Tuning a minibinder against a GIY-YIG nuclease

The starting design is a helical minibinder of 71 residues, set against a GIY-YIG nuclease family protein from Fibrobacter sp. Three helices and nearby loops bring acidic and hydrophobic side chains to a surface rich in lysine and arginine. All structures and outcomes here are computed rather than measured, so every statement about binding is a prediction.

Target sequence: MNGKKIDAKNLREKATIKEIEKKRGYYKWWADKNAFDVLLNKLGVAGFDDVESDVESDDGLYCIYVGIACKEVIGKRLSHHINRKMRNSTLRRSLSCLVSEKQNPAEIEQDINNFIDKLKVEYFVCDPISEKKLHELERSLIQDKLRILNISENEHKKAGPFVDELKRLRKEMKAKIKSAKNPN

Starting binder sequence: QFDENFSDEEIEEFFKLVEKVEDELDKEGDYDAEVFVKRLLKKFKNSKFAELVKLYAYEISDDDEEYEKFQ

Co-folded model of the target and the binder:
């Protein structure tokens, strides 16, 4: 499984999580063309010609997000994105505003889960490694290719408008959820 | 940093306690990351995990503005 793209939905199974080494490392999230286009259409950044050439691609898949497992081991960190909630995962919060038009948090979480089920995950063990080195690696991975869903530490030269639009959409979703809870 | 300050067993203990906070918020129907982080920071304020919870809060927040609200 290390260095292989696996269906993200497989990580809902405890047996699959247990097969992942309890080690530090990094991971990549991959979308096929259809899923990738859903994200790009909602981000609506019309001034970005040739986005596909700046995004890492492999065998018809596009890498939309990278992360590290530093404070938690790889399996636990991936499980936060796949099996937990928006409050635990910046990836889930970003997906919420890109893939759901709902206001009810449980319905939003279900839309996120349905989208995640279309994705693949690839992880790489790099333990032992210091936290400093792992963060340096993360910055390098984010700077090397355009990662349309990475917000924190995203210094890629074309990332600014994506980061800005993601932040704007996430604020709108947060407000929408609060309004549904307090309808006055 | 985990490997400098805490054993694997202590890190597991920390995340079990985090899960209890998540369970409480699930019962309350609260899914807001700001509320979650405030609850965590309060719960661990005077514990051996006080510095660890700040690092975790930073990790689950990917917007410096949000993180500054919880400092």
């Amino acid at each position: 499984m290390n260095g292989k793209k696996i269906d993200a939905k497989n990580l809902r199974e405890k047996a699959t999580i247990k097969e992942i080494e309890k080690k530090r490392g990094y991971y990549k999230w991959w979308a096929d063309k259809n899923a990738f286009d859903v994200l790009l259409n909602k981000l609506g950044v019309a001034g970005f010609d040739d986005v596909e050439s700046d995004v890492e691609s492999d065998d018809g898949l596009y890498c939309i997000y990278v992360g590290i497992a530093c404070k938690e081991v790889i399996g636990k960190r991936l499980s936060h994105h796949i099996n937990r909630k928006m409050r635990n995962s910046t990836l889930r919060r970003s997906l919420s505003c890109l893939v759901s038009e709902k206001q009810n948090p449980a319905e939003i979480e279900q839309d996120i889960n349905n989208f995640i089920d279309k994705l693949k995950v690839e992880y790489f063990v790099c333990d032992p490694i210091s936290e400093k080195k792992l963060h340096e690696l993360e910055r390098s991975l984010i700077q090397d290719k355009l990662r349309i869903l990475n917000i924190s530490e995203n210094e890629h030269k074309k990332a600014g408008p994506f980061v800005d639009e993601l932040k704007r959409l996430r604020k709108e979703m947060k407000a929408k959820i609060k309004s549904a809870k307090n309808p006055n | 940093q985990f490997d400098e300050n805490f054993s694997d067993e202590e890190i597991e203990e920390f995340f079990k306690l985090v899960e209890k906070v998540e369970d409480e918020l699930d019962k309350e129907g609260d899914y807001d990351a700001e509320v979650f982080v405030k609850r965590l920071l309060k719960k661990f304020k005077n514990s051996k995990f006080a510095e660890l919870v700040k690092l975790y809060a930073y990790e689950i927040s990917d917007d410096d503005e949000e993180y500054e609200k919880f400092q």

The binder's first helix runs past target Lys76, Arg84, Lys85 and Arg87. Its second meets target Arg87, Arg93 and Lys174, and its third stretches from target Lys71 to Arg170. Each round is compared with the baseline, the best design so far.

Problem: Binder Leu55, in the third helix, rests against target Lys71. Is L55K positive, negative or null for predicted affinity?

Solution: Null, most likely, and the baseline stands. Lys55 still lies against target Lys71, and that contact may make the neighbouring positive charges tolerable.

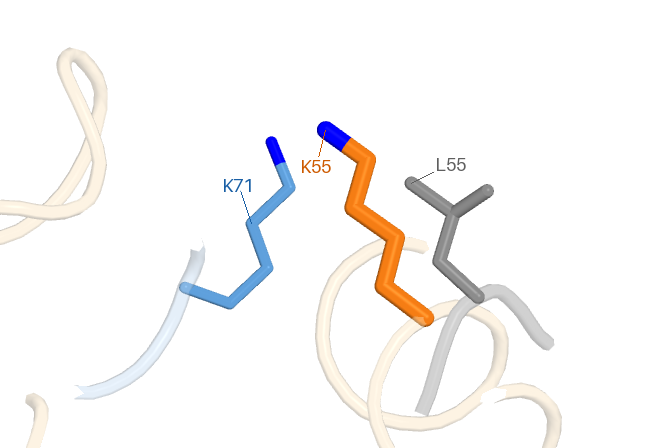
L55K beside target Lys71, with the old side chain gray, the new one orange and target residues blue. Only one of the repeated predictions is pictured each time, with dashes for its possible hydrogen bonds; a bond that most other predictions lack is treated as absent in the text.

Problem: Binder Asp26, in the first helix, forms salt bridges with target Lys85 and Arg87. Suppose D26W is introduced. What happens to binding?

Solution: It is predicted to weaken greatly, so Asp26 stays. The binder can no longer be placed reliably, plausibly because a bulky neutral ring cannot replace the charge pairing.

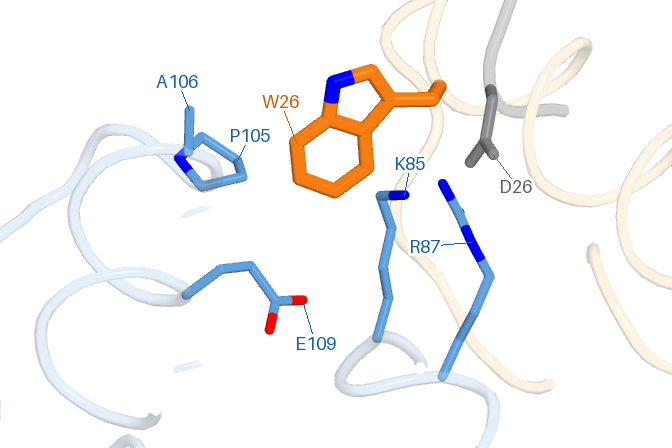
D26W with target Lys85, Arg87 and Pro105.

Problem: Binder Leu25, in the first helix, only grazes target Arg87. If we make L25Q, do we lose affinity?

Solution: No, predicted affinity is kept, though the substitution is not adopted. Gln25 hydrogen bonds to target Arg87, perhaps only repaying the cost of taking its amide out of water.

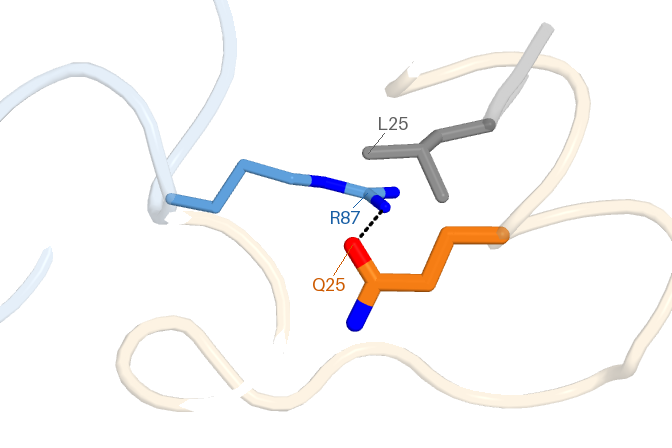
L25Q beside target Arg87.

Problem: Binder Leu55 still leans on target Lys71. How does L55Y rate for affinity: positive, negative or null?

Solution: Positive, by prediction, and it enters the baseline. Tyr55 lies against both Cys70 and Lys71 of the target, while binder Tyr56 gains contact with target Glu72 and loses its hydrogen bond to target His80. A large, flat side chain with a polar tip may suit this patch.

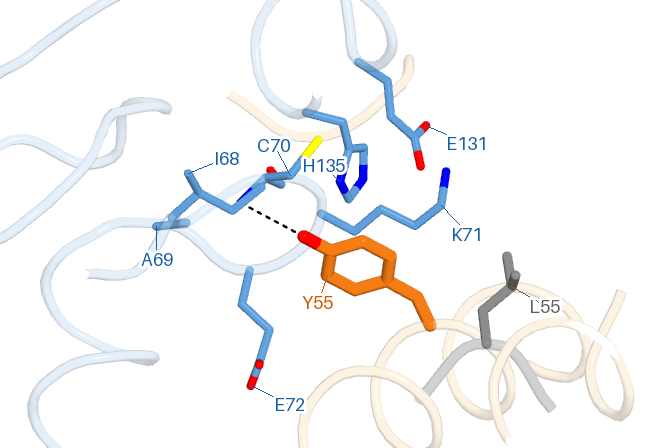
L55Y with target Cys70, Lys71, Glu72 and His135.

Problem: Binder Tyr31, in a loop, touches target Pro105, and binder Ser61, in the third helix, brushes target Arg93. What would Y31F/S61L do to binding?

Solution: It is predicted to improve, and both substitutions are carried forward. Phe31 keeps the proline contact, and the backbone of Leu61 hydrogen bonds to target Arg93 and Arg170. Other contacts come and go, including the loss of the one between binder Tyr55 and target Cys70. The binder may settle differently, but neither substitution can be credited alone.

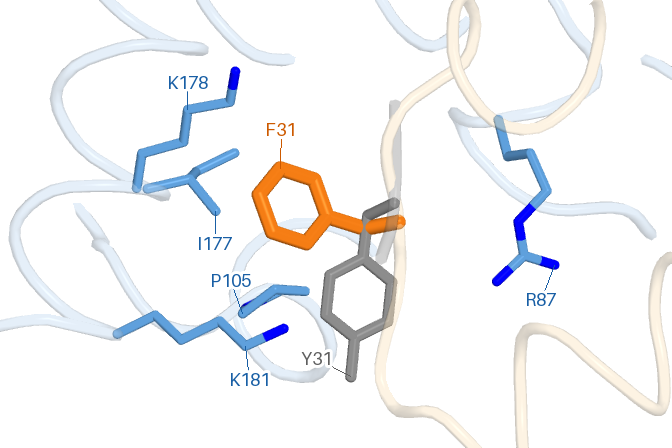
Y31F with target Pro105, Ile177 and Lys178.

Problem: Binder Glu22, in the first helix, pairs with target Arg84 and hydrogen bonds to target Asn88. Does E22D cost affinity?

Solution: No, modelled affinity holds, and the baseline is unchanged. Asp22 keeps both partners and adds a salt bridge to target Arg87, while binder Glu59 loses its bridge to target Arg77. The gains and losses may cancel.

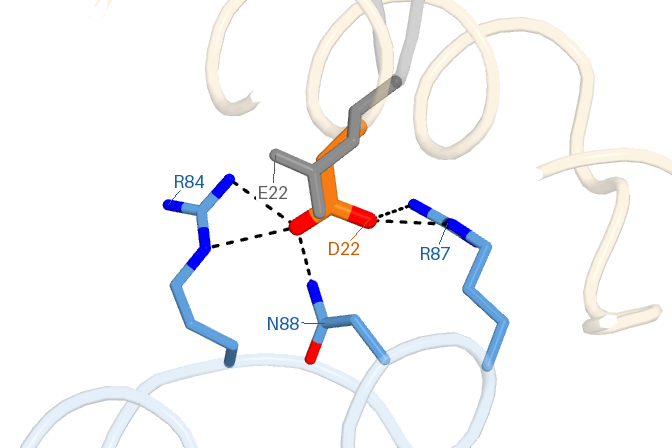
E22D with target Arg84, Arg87 and Asn88.

Problem: Binder Phe15, in the first helix, now sits against target Glu72 and His80. Is F15I positive, negative or null for affinity?

Solution: Strongly negative, by prediction, so Phe15 stays. Ile15 touches target Glu72 and Lys76 but no longer His80, and binder Glu59 ends up near the like charge of target Glu72. The shorter, branched side chain probably cannot replace a ring lying against the histidine.

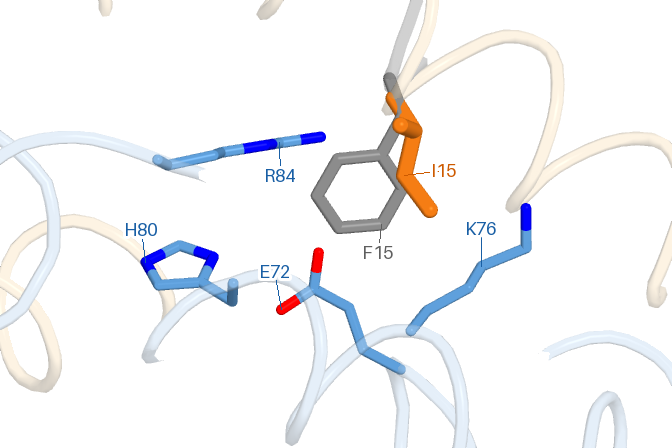
F15I with target Glu72, Lys76 and His80.

Problem: Binder Gln1, at the tip of the chain, has no lasting contact with the target. Suppose Q1S is made. How does binding respond?

Solution: Little change is predicted, and the baseline stands. Ser1 only skims target Lys71 and Glu131, probably too lightly to matter.

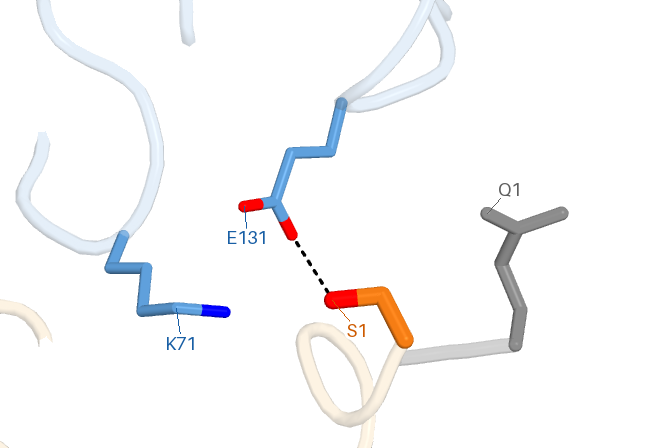
Q1S near target Lys71 and Glu131, with the old binder laid onto the new pose.

Problem: Binder Asp30, in a loop, makes a backbone hydrogen bond to target Arg87. If we make D30E, do we lose affinity?

Solution: No, computed affinity is about the same, and Asp30 remains. Glu30 makes the same bond, which presumably depends little on side-chain length.

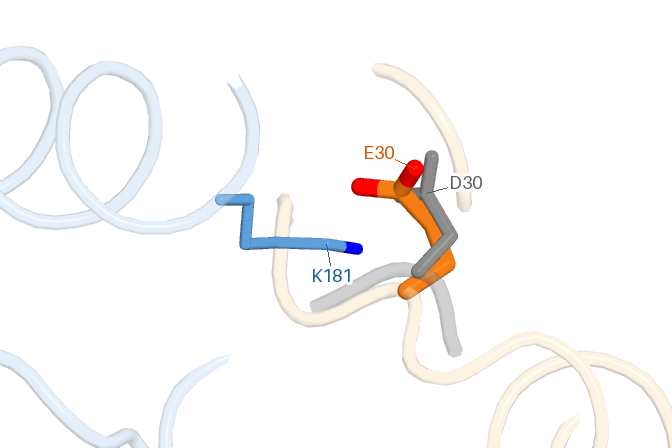
D30E beside target Lys181.

Problem: In the binder's first helix, Glu19 forms a salt bridge with target Arg84, as Asp26 does with target Lys85 and Arg87. How does E19F/D26K rate for affinity?

Solution: The prediction is strongly negative, and the pair is dropped. No dependable bound arrangement emerges. Removing two acids and facing a basic patch with lysine probably trades attraction for repulsion, though the share of each substitution is unknown.

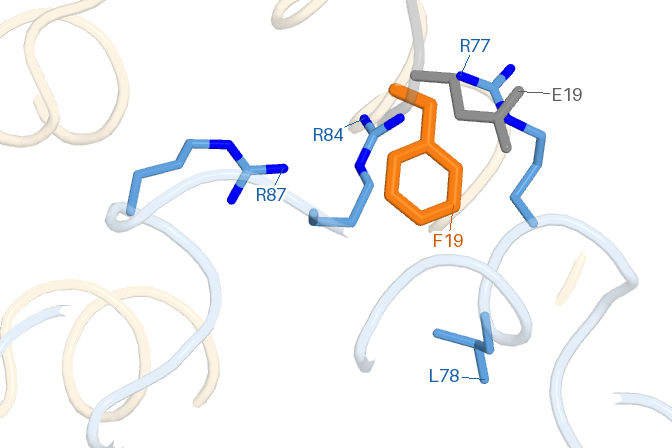
E19F with target Arg77, Arg84 and Arg87.

Problem: Binder Tyr55 now lies against target Lys71 and His135. Suppose Y55F is introduced. What happens to binding?

Solution: It is expected to weaken, so tyrosine stays. Phe55 retains target Lys71 but loses His135. Only the hydroxyl differs, which suggests that the polar tip helps the side chain span this patch.

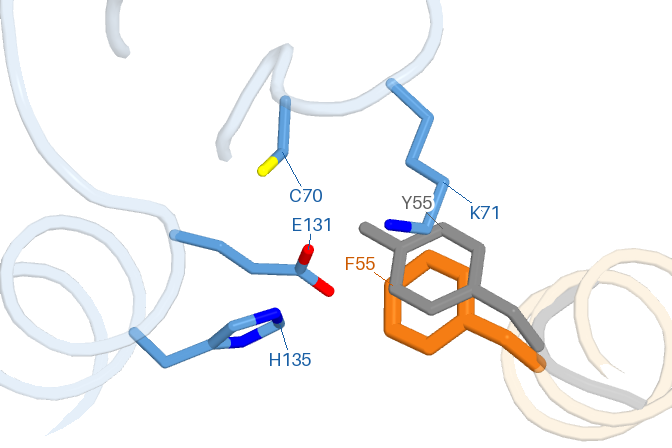
Y55F with target Lys71, Glu131 and His135.

Problem: Binder Glu12, in the first helix, has only glancing contact with target Lys76. Do we lose affinity with E12D?

Solution: No, predicted affinity is kept, as is the baseline. Asp12 meets the lysine just as lightly, so the length of this peripheral acid seems unimportant.

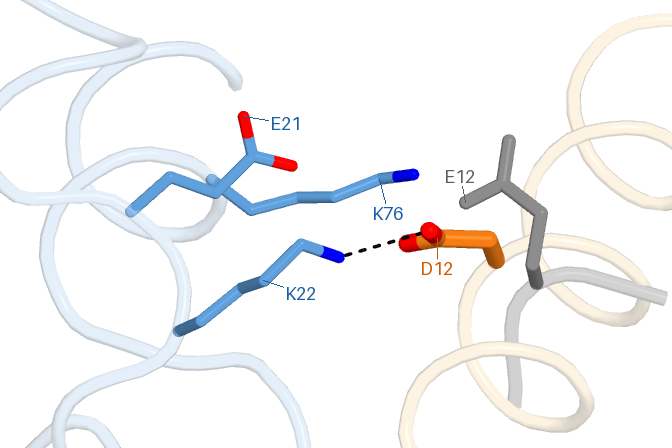
E12D with target Lys22 and Lys76.

Problem: Binder Asp62, in the third helix, touches and hydrogen bonds to target Thr90. Is D62R positive, negative or null for predicted affinity?

Solution: Positive, most likely, and it joins the baseline. Arg62 forms a salt bridge with target Glu138 and a backbone hydrogen bond to target Ser152, while binder Asp63 takes over target Thr90. Some polar contacts elsewhere are lost. The benefit may come from this local rearrangement as much as from the new charge pair.

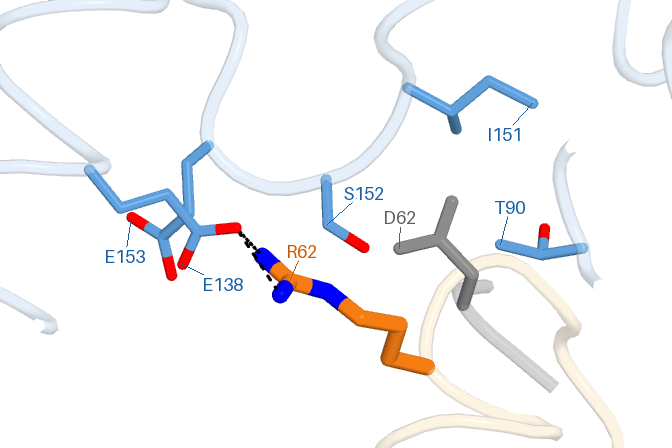
D62R with target Thr90, Glu138 and Ser152.

Problem: Binder Glu34, in the second helix, forms a salt bridge with target Lys174. What would E34Y do to binding?

Solution: Very little, by prediction, and Glu34 is retained. Tyr34 finds no stable partner on the target. The lost bridge may be dispensable because binder Asp32 and Glu66 also pair with that lysine in the baseline.

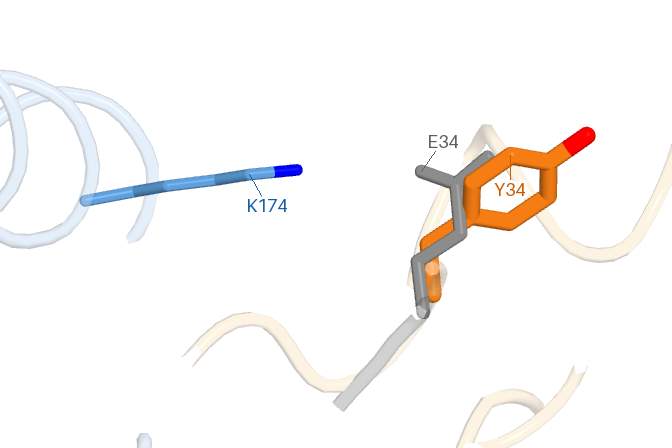
E34Y beside target Lys174.

Problem: Binder Asp23, in the first helix, has no persistent target contact, while binder Arg62 engages target Glu138 and Ser152. If we make D23K/R62D, does affinity fall?

Solution: No, modelled affinity holds, and the baseline stays. Lys23 likewise finds no partner. Asp62 regains target Thr90 and both touches and hydrogen bonds to target Ser152, and binder Phe31 gains target Ile177 and Lys178. These contacts may offset the lost salt bridge, but an effect of D23K cannot be separated out.

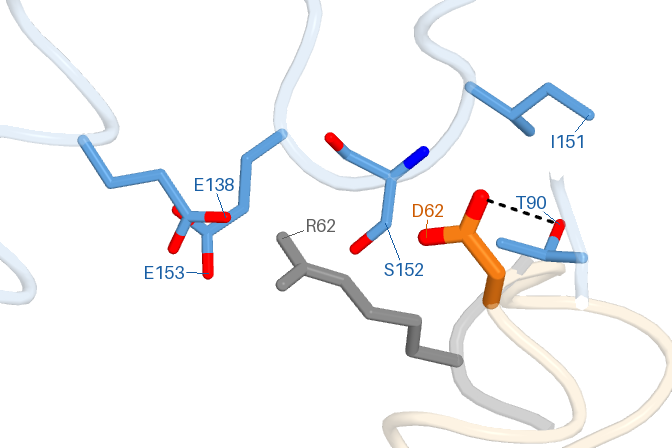
R62D with target Thr90, Glu138 and Ser152.

Problem: Binder Tyr55 now contacts target Cys70, Lys71 and His135, with a hydrogen bond to the histidine. How does Y55R rate for predicted affinity?

Solution: Null, most likely, so Tyr55 remains. Arg55 lies against target Lys71 despite their like charges and forms a salt bridge with target Glu131. Its flat, polar end may make up for the lost tyrosine contacts by finding a different partner.

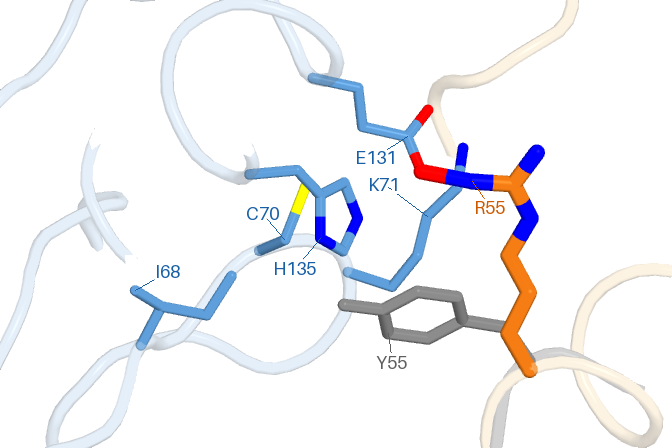
Y55R with target Lys71, Glu131 and His135.

The best design overall carries Y31F/L55Y/S61L/D62R. It is predicted to bind far better than the starting design, and its interface is modelled with confidence.

Final binder sequence: QFDENFSDEEIEEFFKLVEKVEDELDKEGDFDAEVFVKRLLKKFKNSKFAELVKYYAYEILRDDEEYEKFQ

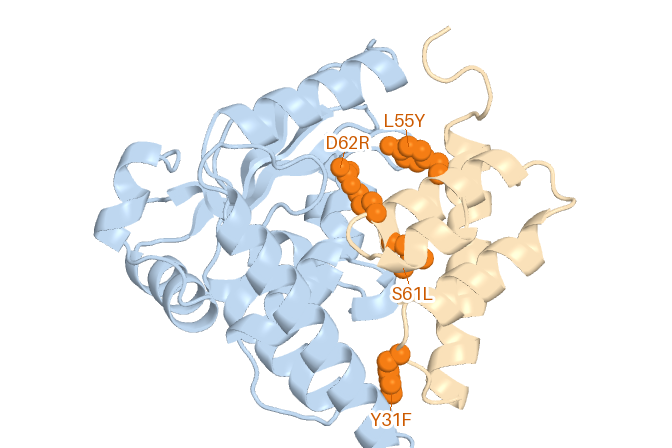
The final complex, with the target pale blue, the binder pale orange and side chains that differ from the start as orange spheres.

The predictions favor a binder that meets target Arg84, Lys85 and Arg87 with acids, here Glu19, Asp26 and either glutamate or aspartate at position 22. They favor the aromatic ring of binder Phe15 against target Glu72 and His80. At binder position 55 they favor a large, flat side chain with a polar end, tyrosine or arginine, reaching past target Lys71 to His135 or Glu131.

Binder Phe31 and Leu61 are supported only as a pair. Binder Arg62, facing target Glu138, helps as a single substitution, although aspartate does about as well when accompanied by Lys23. Binder positions 1, 12, 25, 30 and 34 tolerate the substitutions tried, without predicted gain. The predictions argue against trading the acids at the basic patch for bulky or positive residues, replacing the ring at binder position 15 with isoleucine, and stripping the hydroxyl from binder Tyr55.